# Fitting a minibinder to a YCII-related protein

The target is a bacterial YCII-related domain-containing protein: MARFIVLYRAPQEVAERFATATPEEAQAGMQLWTDWFARLGPALIDPGRPLGNARTVTRDGAMAAPTEVIGMTILQADTMDDALDMVRDHHHLQWADSCAITVLEEQPIPEVEAGMVS

The starting design is an 88-residue minibinder: MLKVLEVVGRNKKDGSETFLIVYRDDDGFYRLYLRLKSPKGEIEEIFLLRMKDKRKIFDIARWFMAYIVDFDPDIWELLSDKEYKDNN

Predicted structure:
């Protein structure tokens, strides 16, 4: 089992379209998310949350970041292929052609021989 | 059954309220409901999700309220977020 970080990507103008969603649109959105969470069951590690107000820091200072990441989720799956199957039909991809999902696999931290040294 | 979480948002323009409510049922699972209260007081309640993990379903409920409020803070405001004892 490995953990995967799922990043929901949308251009800012697409993300802003939700400013005055009708009650019906808000309900439909919530139902799509909860249906997906239910299908994941134990594989859902962290439902995540909306993300915004990004900053980028370099050696020259901090500035507003041009990022399209607007949310995240953490999943558990045996393989990357299994994680991709979980998101293949995700409703986020239906908002606009420019919407995308990036999946990152958590990499192992190099181990010191803790059982022999500490 | 037993209410264990209630998160409430209000539409500042029309006074309608959105509730995200978690109940614990008799088999130890948790259920998340969306309750919509119209400006005239009409109530619609919709089952959203059932799961065993209390912390995850609380996070989901709060995530949905944050999604609504943060997405359009000119229209929506968080009214309350209350946890209730669940071992009665």
């Amino acid at each position: 089992m490995a953990r995967f970080i799922v990043l929901y990507r949308a251009p800012q103008e697409v993300a802003e379209r939700f400013a005055t969603a009708t009650p019906e649109e808000a309900q439909a959105g919530m139902q799509l998310w909860t249906d997906w969470f239910a299908r994941l069951g134990p594989a859902l590690i962290d439902p995540g949350r909306p993300l915004g107000n990004a900053r980028t820091v370099t050696r020259d200072g901090a500035m507003a970041a041009p990022t399209e990441v607007i949310g995240m989720t953490i999943l558990q799956a045996d393989t990357m292929d299994d994680a991709l199957d979980m998101v293949r039909d995700h409703h986020h991809l239906q908002w606009a052609d420019s919407c995308a999902i990036t999946v990152l696999e958590e990499q192992p931290i190099p181990e010191v021989e803790a059982g022999m040294v500490s | 059954m037993l209410k264990v979480l209630e998160v409430v948002g209000r539409n500042k323009k029309d006074g309608s309220e959105t509730f995200l409510i978690v109940y614990r049922d008799d088999d130890g699972f948790y259920r998340l409901y969306l309750r919509l209260k119209s400006p005239k007081g009409e109530i619609e309640e919709i089952f959203l999700l059932r799961m065993k993990d209390k912390r995850k379903i609380f996070d989901i409920a709060r995530w949905f309220m944050a999604y609504i409020v943060d997405f359009d803070p000119d229209i929506w405001e968080l009214l309350s977020d209350k946890e209730y004892k669940d071992n009665n």

The site spans target helices carrying Ala15, Phe18, Ala19, Gln27, Met30, Trp33, Thr34 and Phe37, and a target loop from Leu44 to Leu51. The binder lays its third and fourth strands against the region around target Met30 and Thr34, while its first helix reaches from the loop across to target Phe18.

All structures and binding effects here are predicted, not measured. Each variant changes the binder and is compared with the parent, the best design so far.

## 1. Leu48 to Tyr and Phe71 to Lys

Leu48, on the fourth strand, rests against target Thr34 and forms a backbone hydrogen bond with it. Phe71, on the helix, meets target Ala15, Phe18 and Ala19. What do Tyr48 and Lys71 do to binding?

Prediction: They impair it. The variant cannot be placed reliably on the target. Putting a charge on a nonpolar patch is a plausible cost, though the bulkier tyrosine could also contribute.

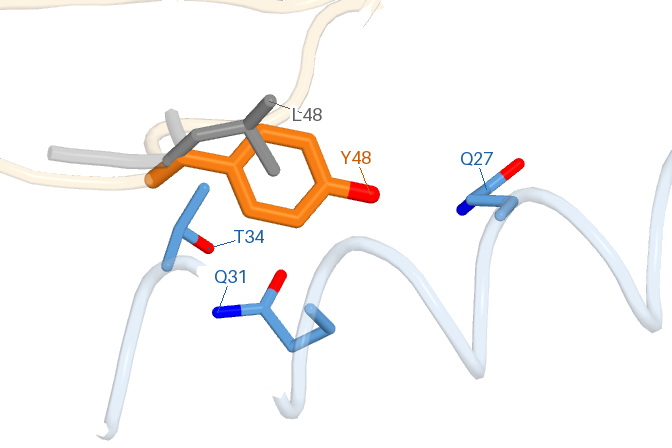
Leu48 to Tyr, with the old side chain in gray, the new one in orange, and target Gln27, Gln31 and Thr34 in blue. Each close-up shows one of several predicted models, with close polar atoms joined by dashes; the description keeps to bonds found in a majority of the models.

## 2. Lys56 to Phe and Tyr67 to Phe

Within the binder's helix, Lys56 donates a hydrogen bond to the backbone of target Leu44, and Tyr67 leans on target Pro50. Does phenylalanine at both positions make the binder less effective?

Prediction: Yes, less effective. The new contacts are uncertain. A phenylalanine side chain cannot supply lysine's hydrogen bond, which may matter, but the loss of the tyrosine hydroxyl is not tested separately.

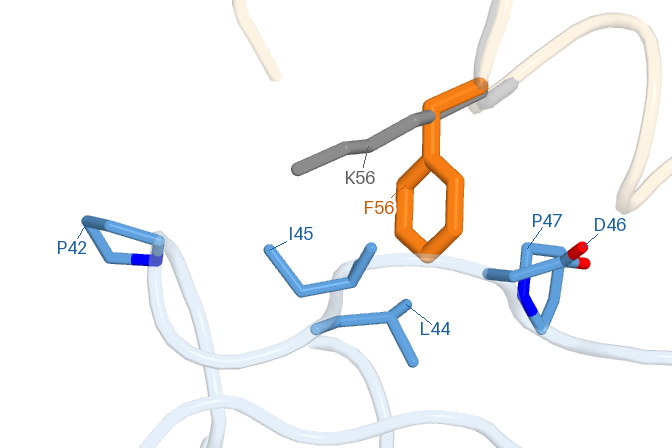
Lys56 to Phe, overlaid on the parent's pose, near target Leu44, Ile45, Asp46 and Pro47.

## 3. Leu20 to Phe and Asp59 to Asn

Leu20, on the second strand, has no consistent contact with the target, while Asp59, on the helix, lies against target Pro47. With Phe20 and Asn59, would the complex be more or less stable?

Prediction: About equally stable, so the parent stays. No dependable pose emerges. Removing the charge at position 59 brings no evident gain, at least alongside a larger residue at 20.

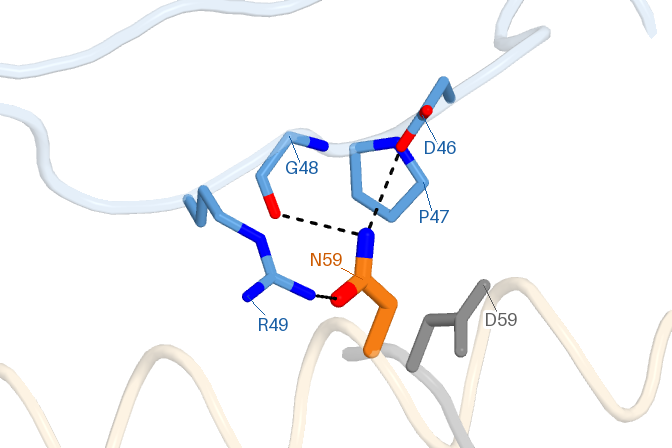
Asp59 to Asn beside target Asp46, Pro47, Gly48 and Arg49.

## 4. Ile46 to Glu

Ile46 sits on the fourth strand, against target Gln27. How does glutamate here affect binding?

Prediction: It impairs it. The arrangement of the complex is unclear, so the reason is an inference from chemistry. A carboxylate is costly to withdraw from water and offers target Gln27 less nonpolar surface than isoleucine does.

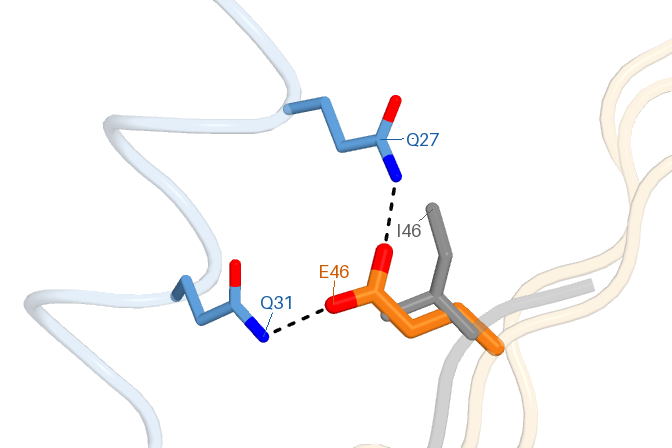
Ile46 to Glu near target Gln27 and Gln31.

## 5. Leu49 to Phe

Leu49, also on the fourth strand, touches target Thr34 and Ala38, a helical turn apart. Does phenylalanine make the binder less effective?

Prediction: Yes, less effective. There is no trustworthy picture of its contacts. Both residues are hydrophobic, so shape is the likely difficulty: a broad, rigid ring may fit this helix surface less well than a branched chain.

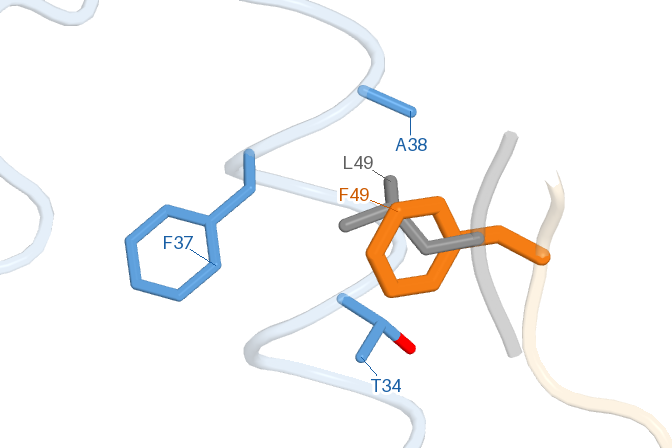
Leu49 to Phe beside target Thr34, Phe37 and Ala38.

## 6. Phe47 to Thr and Phe71 to His

Phe47, on the fourth strand, only grazes target Gln31, whereas Phe71 covers target Ala15, Phe18 and Ala19. Would Thr47 and His71 leave the complex more or less stable?

Prediction: Less stable. Neither new side chain can be located with confidence. Histidine keeps a ring but is smaller and more polar, which may suit that nonpolar patch poorly. The strand change could share the blame.

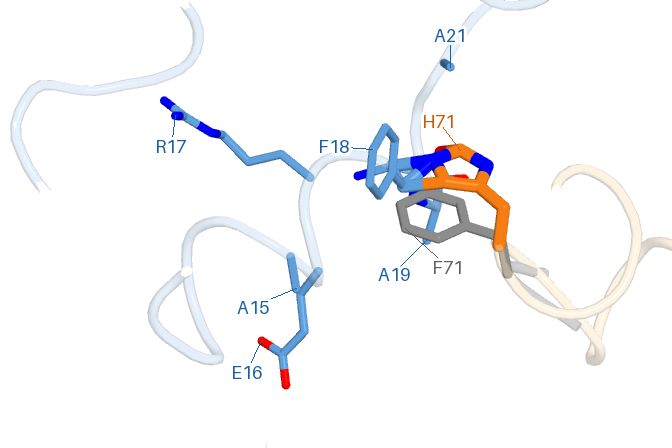
Phe71 to His near target Ala15, Glu16, Phe18 and Ala19.

## 7. Ile46 to Tyr and Asp59 to Gln

Ile46 contacts target Gln27 from the strand, and Asp59 contacts target Pro47 from the helix. What do Tyr46 and Gln59 mean for binding?

Prediction: They improve it greatly, and this variant becomes the parent. Tyr46 stays against target Gln27. Gln59 keeps target Pro47 and adds hydrogen bonds to target Asp46 and the backbone of target Gly48. Elsewhere, binder Leu48 now reaches target Met30 and Gln31, and binder Lys56 reaches target Pro47.

Glutamine removes a negative charge near target Asp46 and extends farther than the asparagine of variant 3, which may allow these bonds. Tyrosine arrives with it, however, so neither change earns the credit alone.

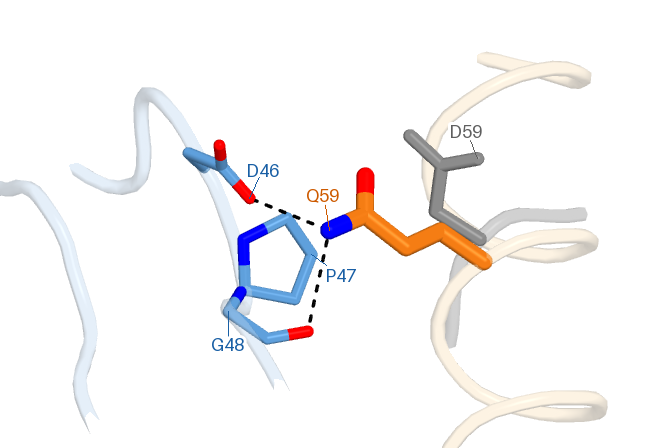
Asp59 to Gln beside target Asp46, Pro47 and Gly48.

## 8. Leu48 to Thr and Ile60 to Leu

Leu48 now nestles among target Met30, Gln31 and Thr34, with backbone hydrogen bonds to Gln31 and Thr34. Ile60, on the helix, meets target Phe37 and Pro47. Do Thr48 and Leu60 make the binder less effective?

Prediction: Yes, far less effective. The binding geometry is unresolved. Threonine is shorter and more polar than leucine, and leucine branches differently from isoleucine, so packing may suffer at either position or both.

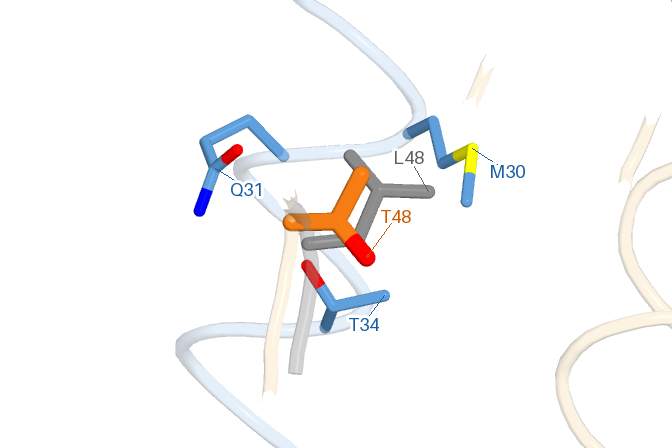
Leu48 to Thr near target Met30, Gln31 and Thr34.

## 9. Trp63 to Gly and Tyr67 to Ala

On the parent's helix, Trp63 lies against target Trp33, Phe37, Arg49 and Pro50. Tyr67 just brushes target Phe18, Pro50 and Trp95. With Gly63 and Ala67, would the complex be more or less stable?

Prediction: More stable, and both changes carry forward. Gly63 hardly reaches target Pro50, while Ala67 sits against it. The contacts alone do not explain the gain, since much of tryptophan's packing disappears. Perhaps less bulk lets the helix settle more comfortably against the target loop, although the separate effects are unknown.

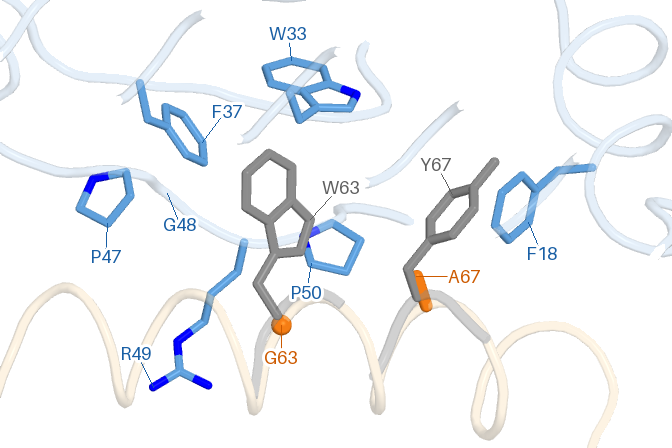
Trp63 to Gly and Tyr67 to Ala among target Phe18, Trp33, Phe37, Arg49 and Pro50.

## 10. Asp72 to Gly

Asp72, in the loop just after the helix, makes only glancing contact with target Ala19. What does glycine here do to binding?

Prediction: It improves it, and Gly72 joins the parent. Its own contact with target Ala19 remains faint, but its neighbor Phe71 gains packing against target Gln12, Phe18 and Ile70. The benefit therefore seems indirect: glycine permits backbone angles that may help the adjacent ring seat itself. Losing the charge could also help.

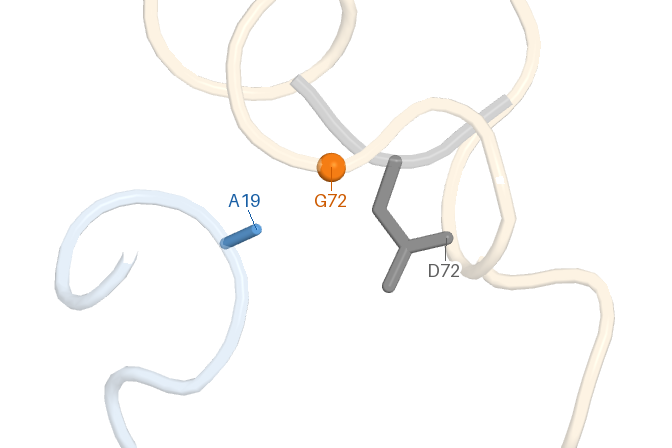
Asp72 to Gly near target Ala19.

## 11. Leu34 to Tyr and Phe64 to Met

Binder Leu34, on the third strand, touches target Gln27 and Met30. Phe64, on the helix, fits against target Met30, Trp33 and Thr34. Do Tyr34 and Met64 make the binder less effective?

Prediction: Yes, less effective. Tyr34 keeps leucine's partners and adds target Ala26, while Met64 retains target Met30 and Thr34 but loses Trp33. Giving up that aromatic contact may outweigh the added one, though tyrosine could carry its own cost.

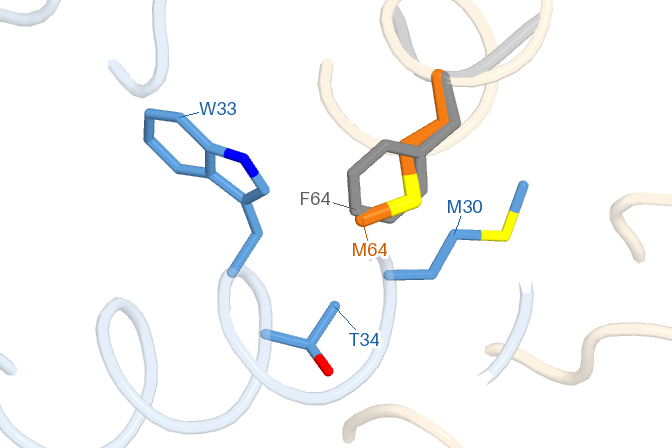
Phe64 to Met beside target Met30, Trp33 and Thr34.

## 12. Phe64 to Asn

The parent's Phe64 spans target Met30, Trp33 and Thr34. If asparagine took its place, would the complex be more or less stable?

Prediction: Less stable. Asn64 reaches only target Met30. Binder Leu48 also loses target Met30, and binder Phe71 loses target Gln12. This single change suggests that the ring both fills a hydrophobic space and steadies the surrounding interface, which a small amide does poorly.

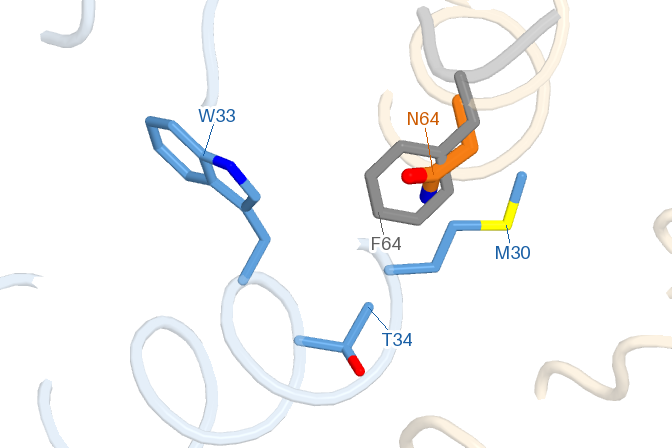
Phe64 to Asn beside target Met30, Trp33 and Thr34.

## 13. Lys56 to Gln

Lys56 hydrogen-bonds to the backbone of target Leu44 and lies along target Ile45 and Pro47. How does glutamine affect binding?

Prediction: It has essentially no effect, and the parent keeps lysine. Gln56 bonds to the backbones of target Leu44 and Ile45 and still touches Pro47. Hydrogen bonding to this loop appears to matter more than a positive charge.

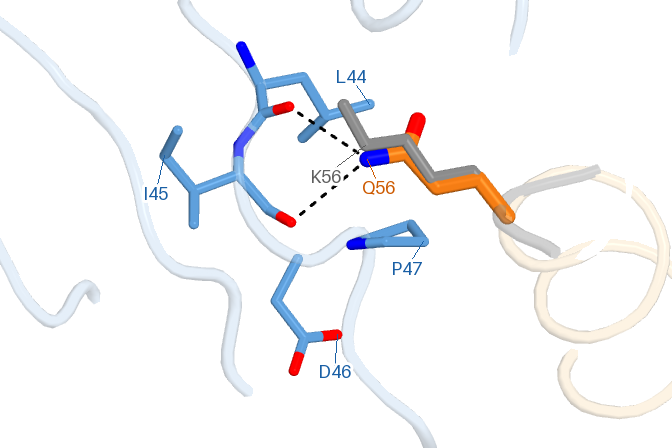
Lys56 to Gln near target Leu44, Ile45, Asp46 and Pro47.

## 14. Leu34 to Arg and Phe71 to Glu

Leu34 rests on target Gln27 and Met30, while Phe71 is surrounded by target Gln12, Ala15, Phe18, Pro50 and Ile70. Do Arg34 and Glu71 make the binder less effective?

Prediction: Yes, far less effective. No reliable bound arrangement is found. Both changes bring charges to largely nonpolar surfaces, where shedding water is probably expensive. This agrees with variants 1 and 6, although none of these changes Phe71 alone.

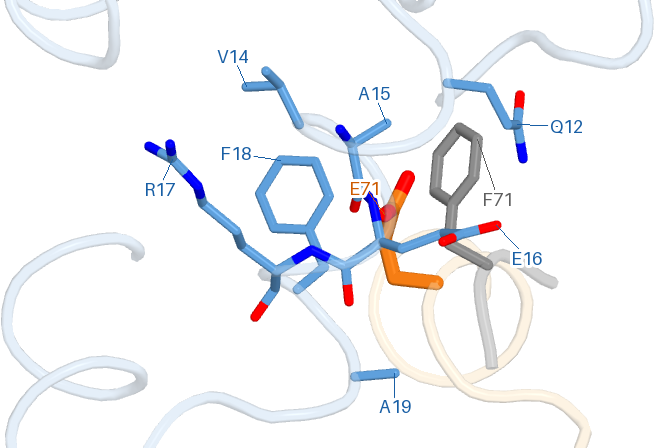
Phe71 to Glu, overlaid on the parent's pose, near target Gln12, Ala15, Phe18 and Ala19.

## 15. Gln59 to Leu and Phe64 to Tyr

Gln59 touches target Pro47 and hydrogen-bonds to target Asp46 and the Gly48 backbone. Phe64 contacts target Met30, Trp33 and Thr34. Would Leu59 and Tyr64 make the complex more or less stable?

Prediction: Less stable. Leu59 keeps target Pro47 but loses the hydrogen bonds, and Tyr64 retains only target Met30. Binder Ile68 gains target Phe18, while binder Leu34 and Phe71 lose target Met30 and Gln12, respectively. The missing bonds, a poorly accommodated hydroxyl, or both could be responsible.

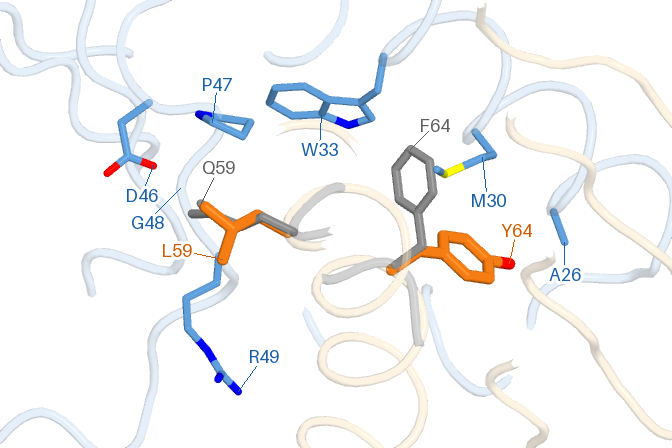
Gln59 to Leu and Phe64 to Tyr near target Met30, Trp33, Asp46, Pro47 and Gly48.

## 16. Phe64 to Asn and Ala66 to Phe

Phe64 lies across target Met30, Trp33 and Thr34, and Ala66, on the same binder helix, touches target Pro50. What do Asn64 and Phe66 do to binding?

Prediction: They impair it greatly. Asn64 again meets only target Met30, and Phe66 merely skims target Arg49 and Pro50. Binder Leu20 gains target Met30, but binder Ala67 and Phe71 lose target Phe18 and Gln12, respectively. The drop exceeds that for Asn64 alone, suggesting that bulk at 66 adds a penalty in this setting.

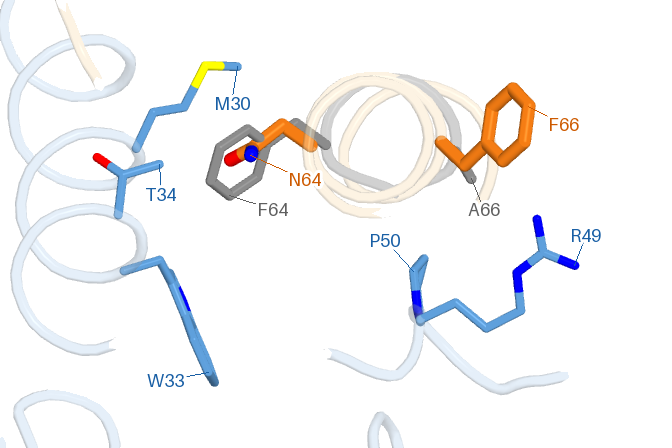
Phe64 to Asn and Ala66 to Phe near target Met30, Trp33, Thr34, Arg49 and Pro50.

## What this target wants from a binder

The best design is variant 10: MLKVLEVVGRNKKDGSETFLIVYRDDDGFYRLYLRLKSPKGEIEEYFLLRMKDKRKIFQIARGFMAAIVDFGPDIWELLSDKEYKDNN

It carries Ile46 to Tyr, Asp59 to Gln, Trp63 to Gly, Tyr67 to Ala and Asp72 to Gly. It is predicted to bind far better than the start, with a confidently modelled interface.

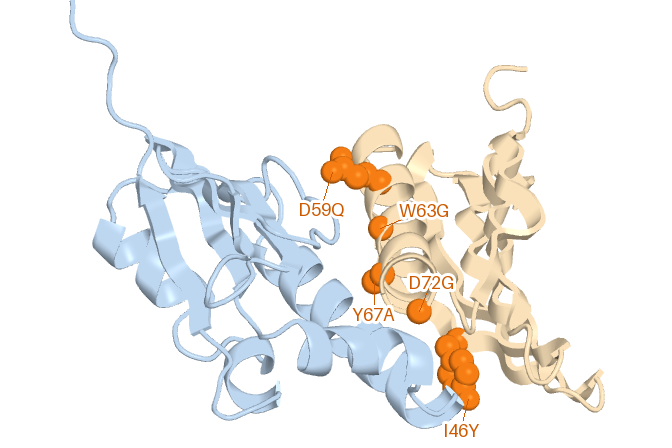
The whole final complex, with the target in pale blue, the binder in pale orange, and side chains that differ from the start as orange spheres.

The predictions favor closely fitted hydrophobic residues against the target's helices: Phe64 on target Met30, Trp33 and Thr34, Phe71 beside target Phe18, and binder Leu34, Leu48, Leu49 and Ile60 in support. Single changes back Phe64 and Leu49, while evidence for the others comes from pairs. Against target Gln27, the favored design places Tyr46.

Along the target loop, the predictions favor long hydrogen-bond donors, with lysine or glutamine at binder position 56 and glutamine at 59. They also favor small residues at 63, 66 and 67, facing target Pro50, and glycine at 72.

They disfavor glutamate at 46, phenylalanine at 49 and a small polar residue at 64. With less certainty about each position's share, they also argue against charged or polar replacements at 34, 48 and 71, and against crowding target Pro50 with large rings.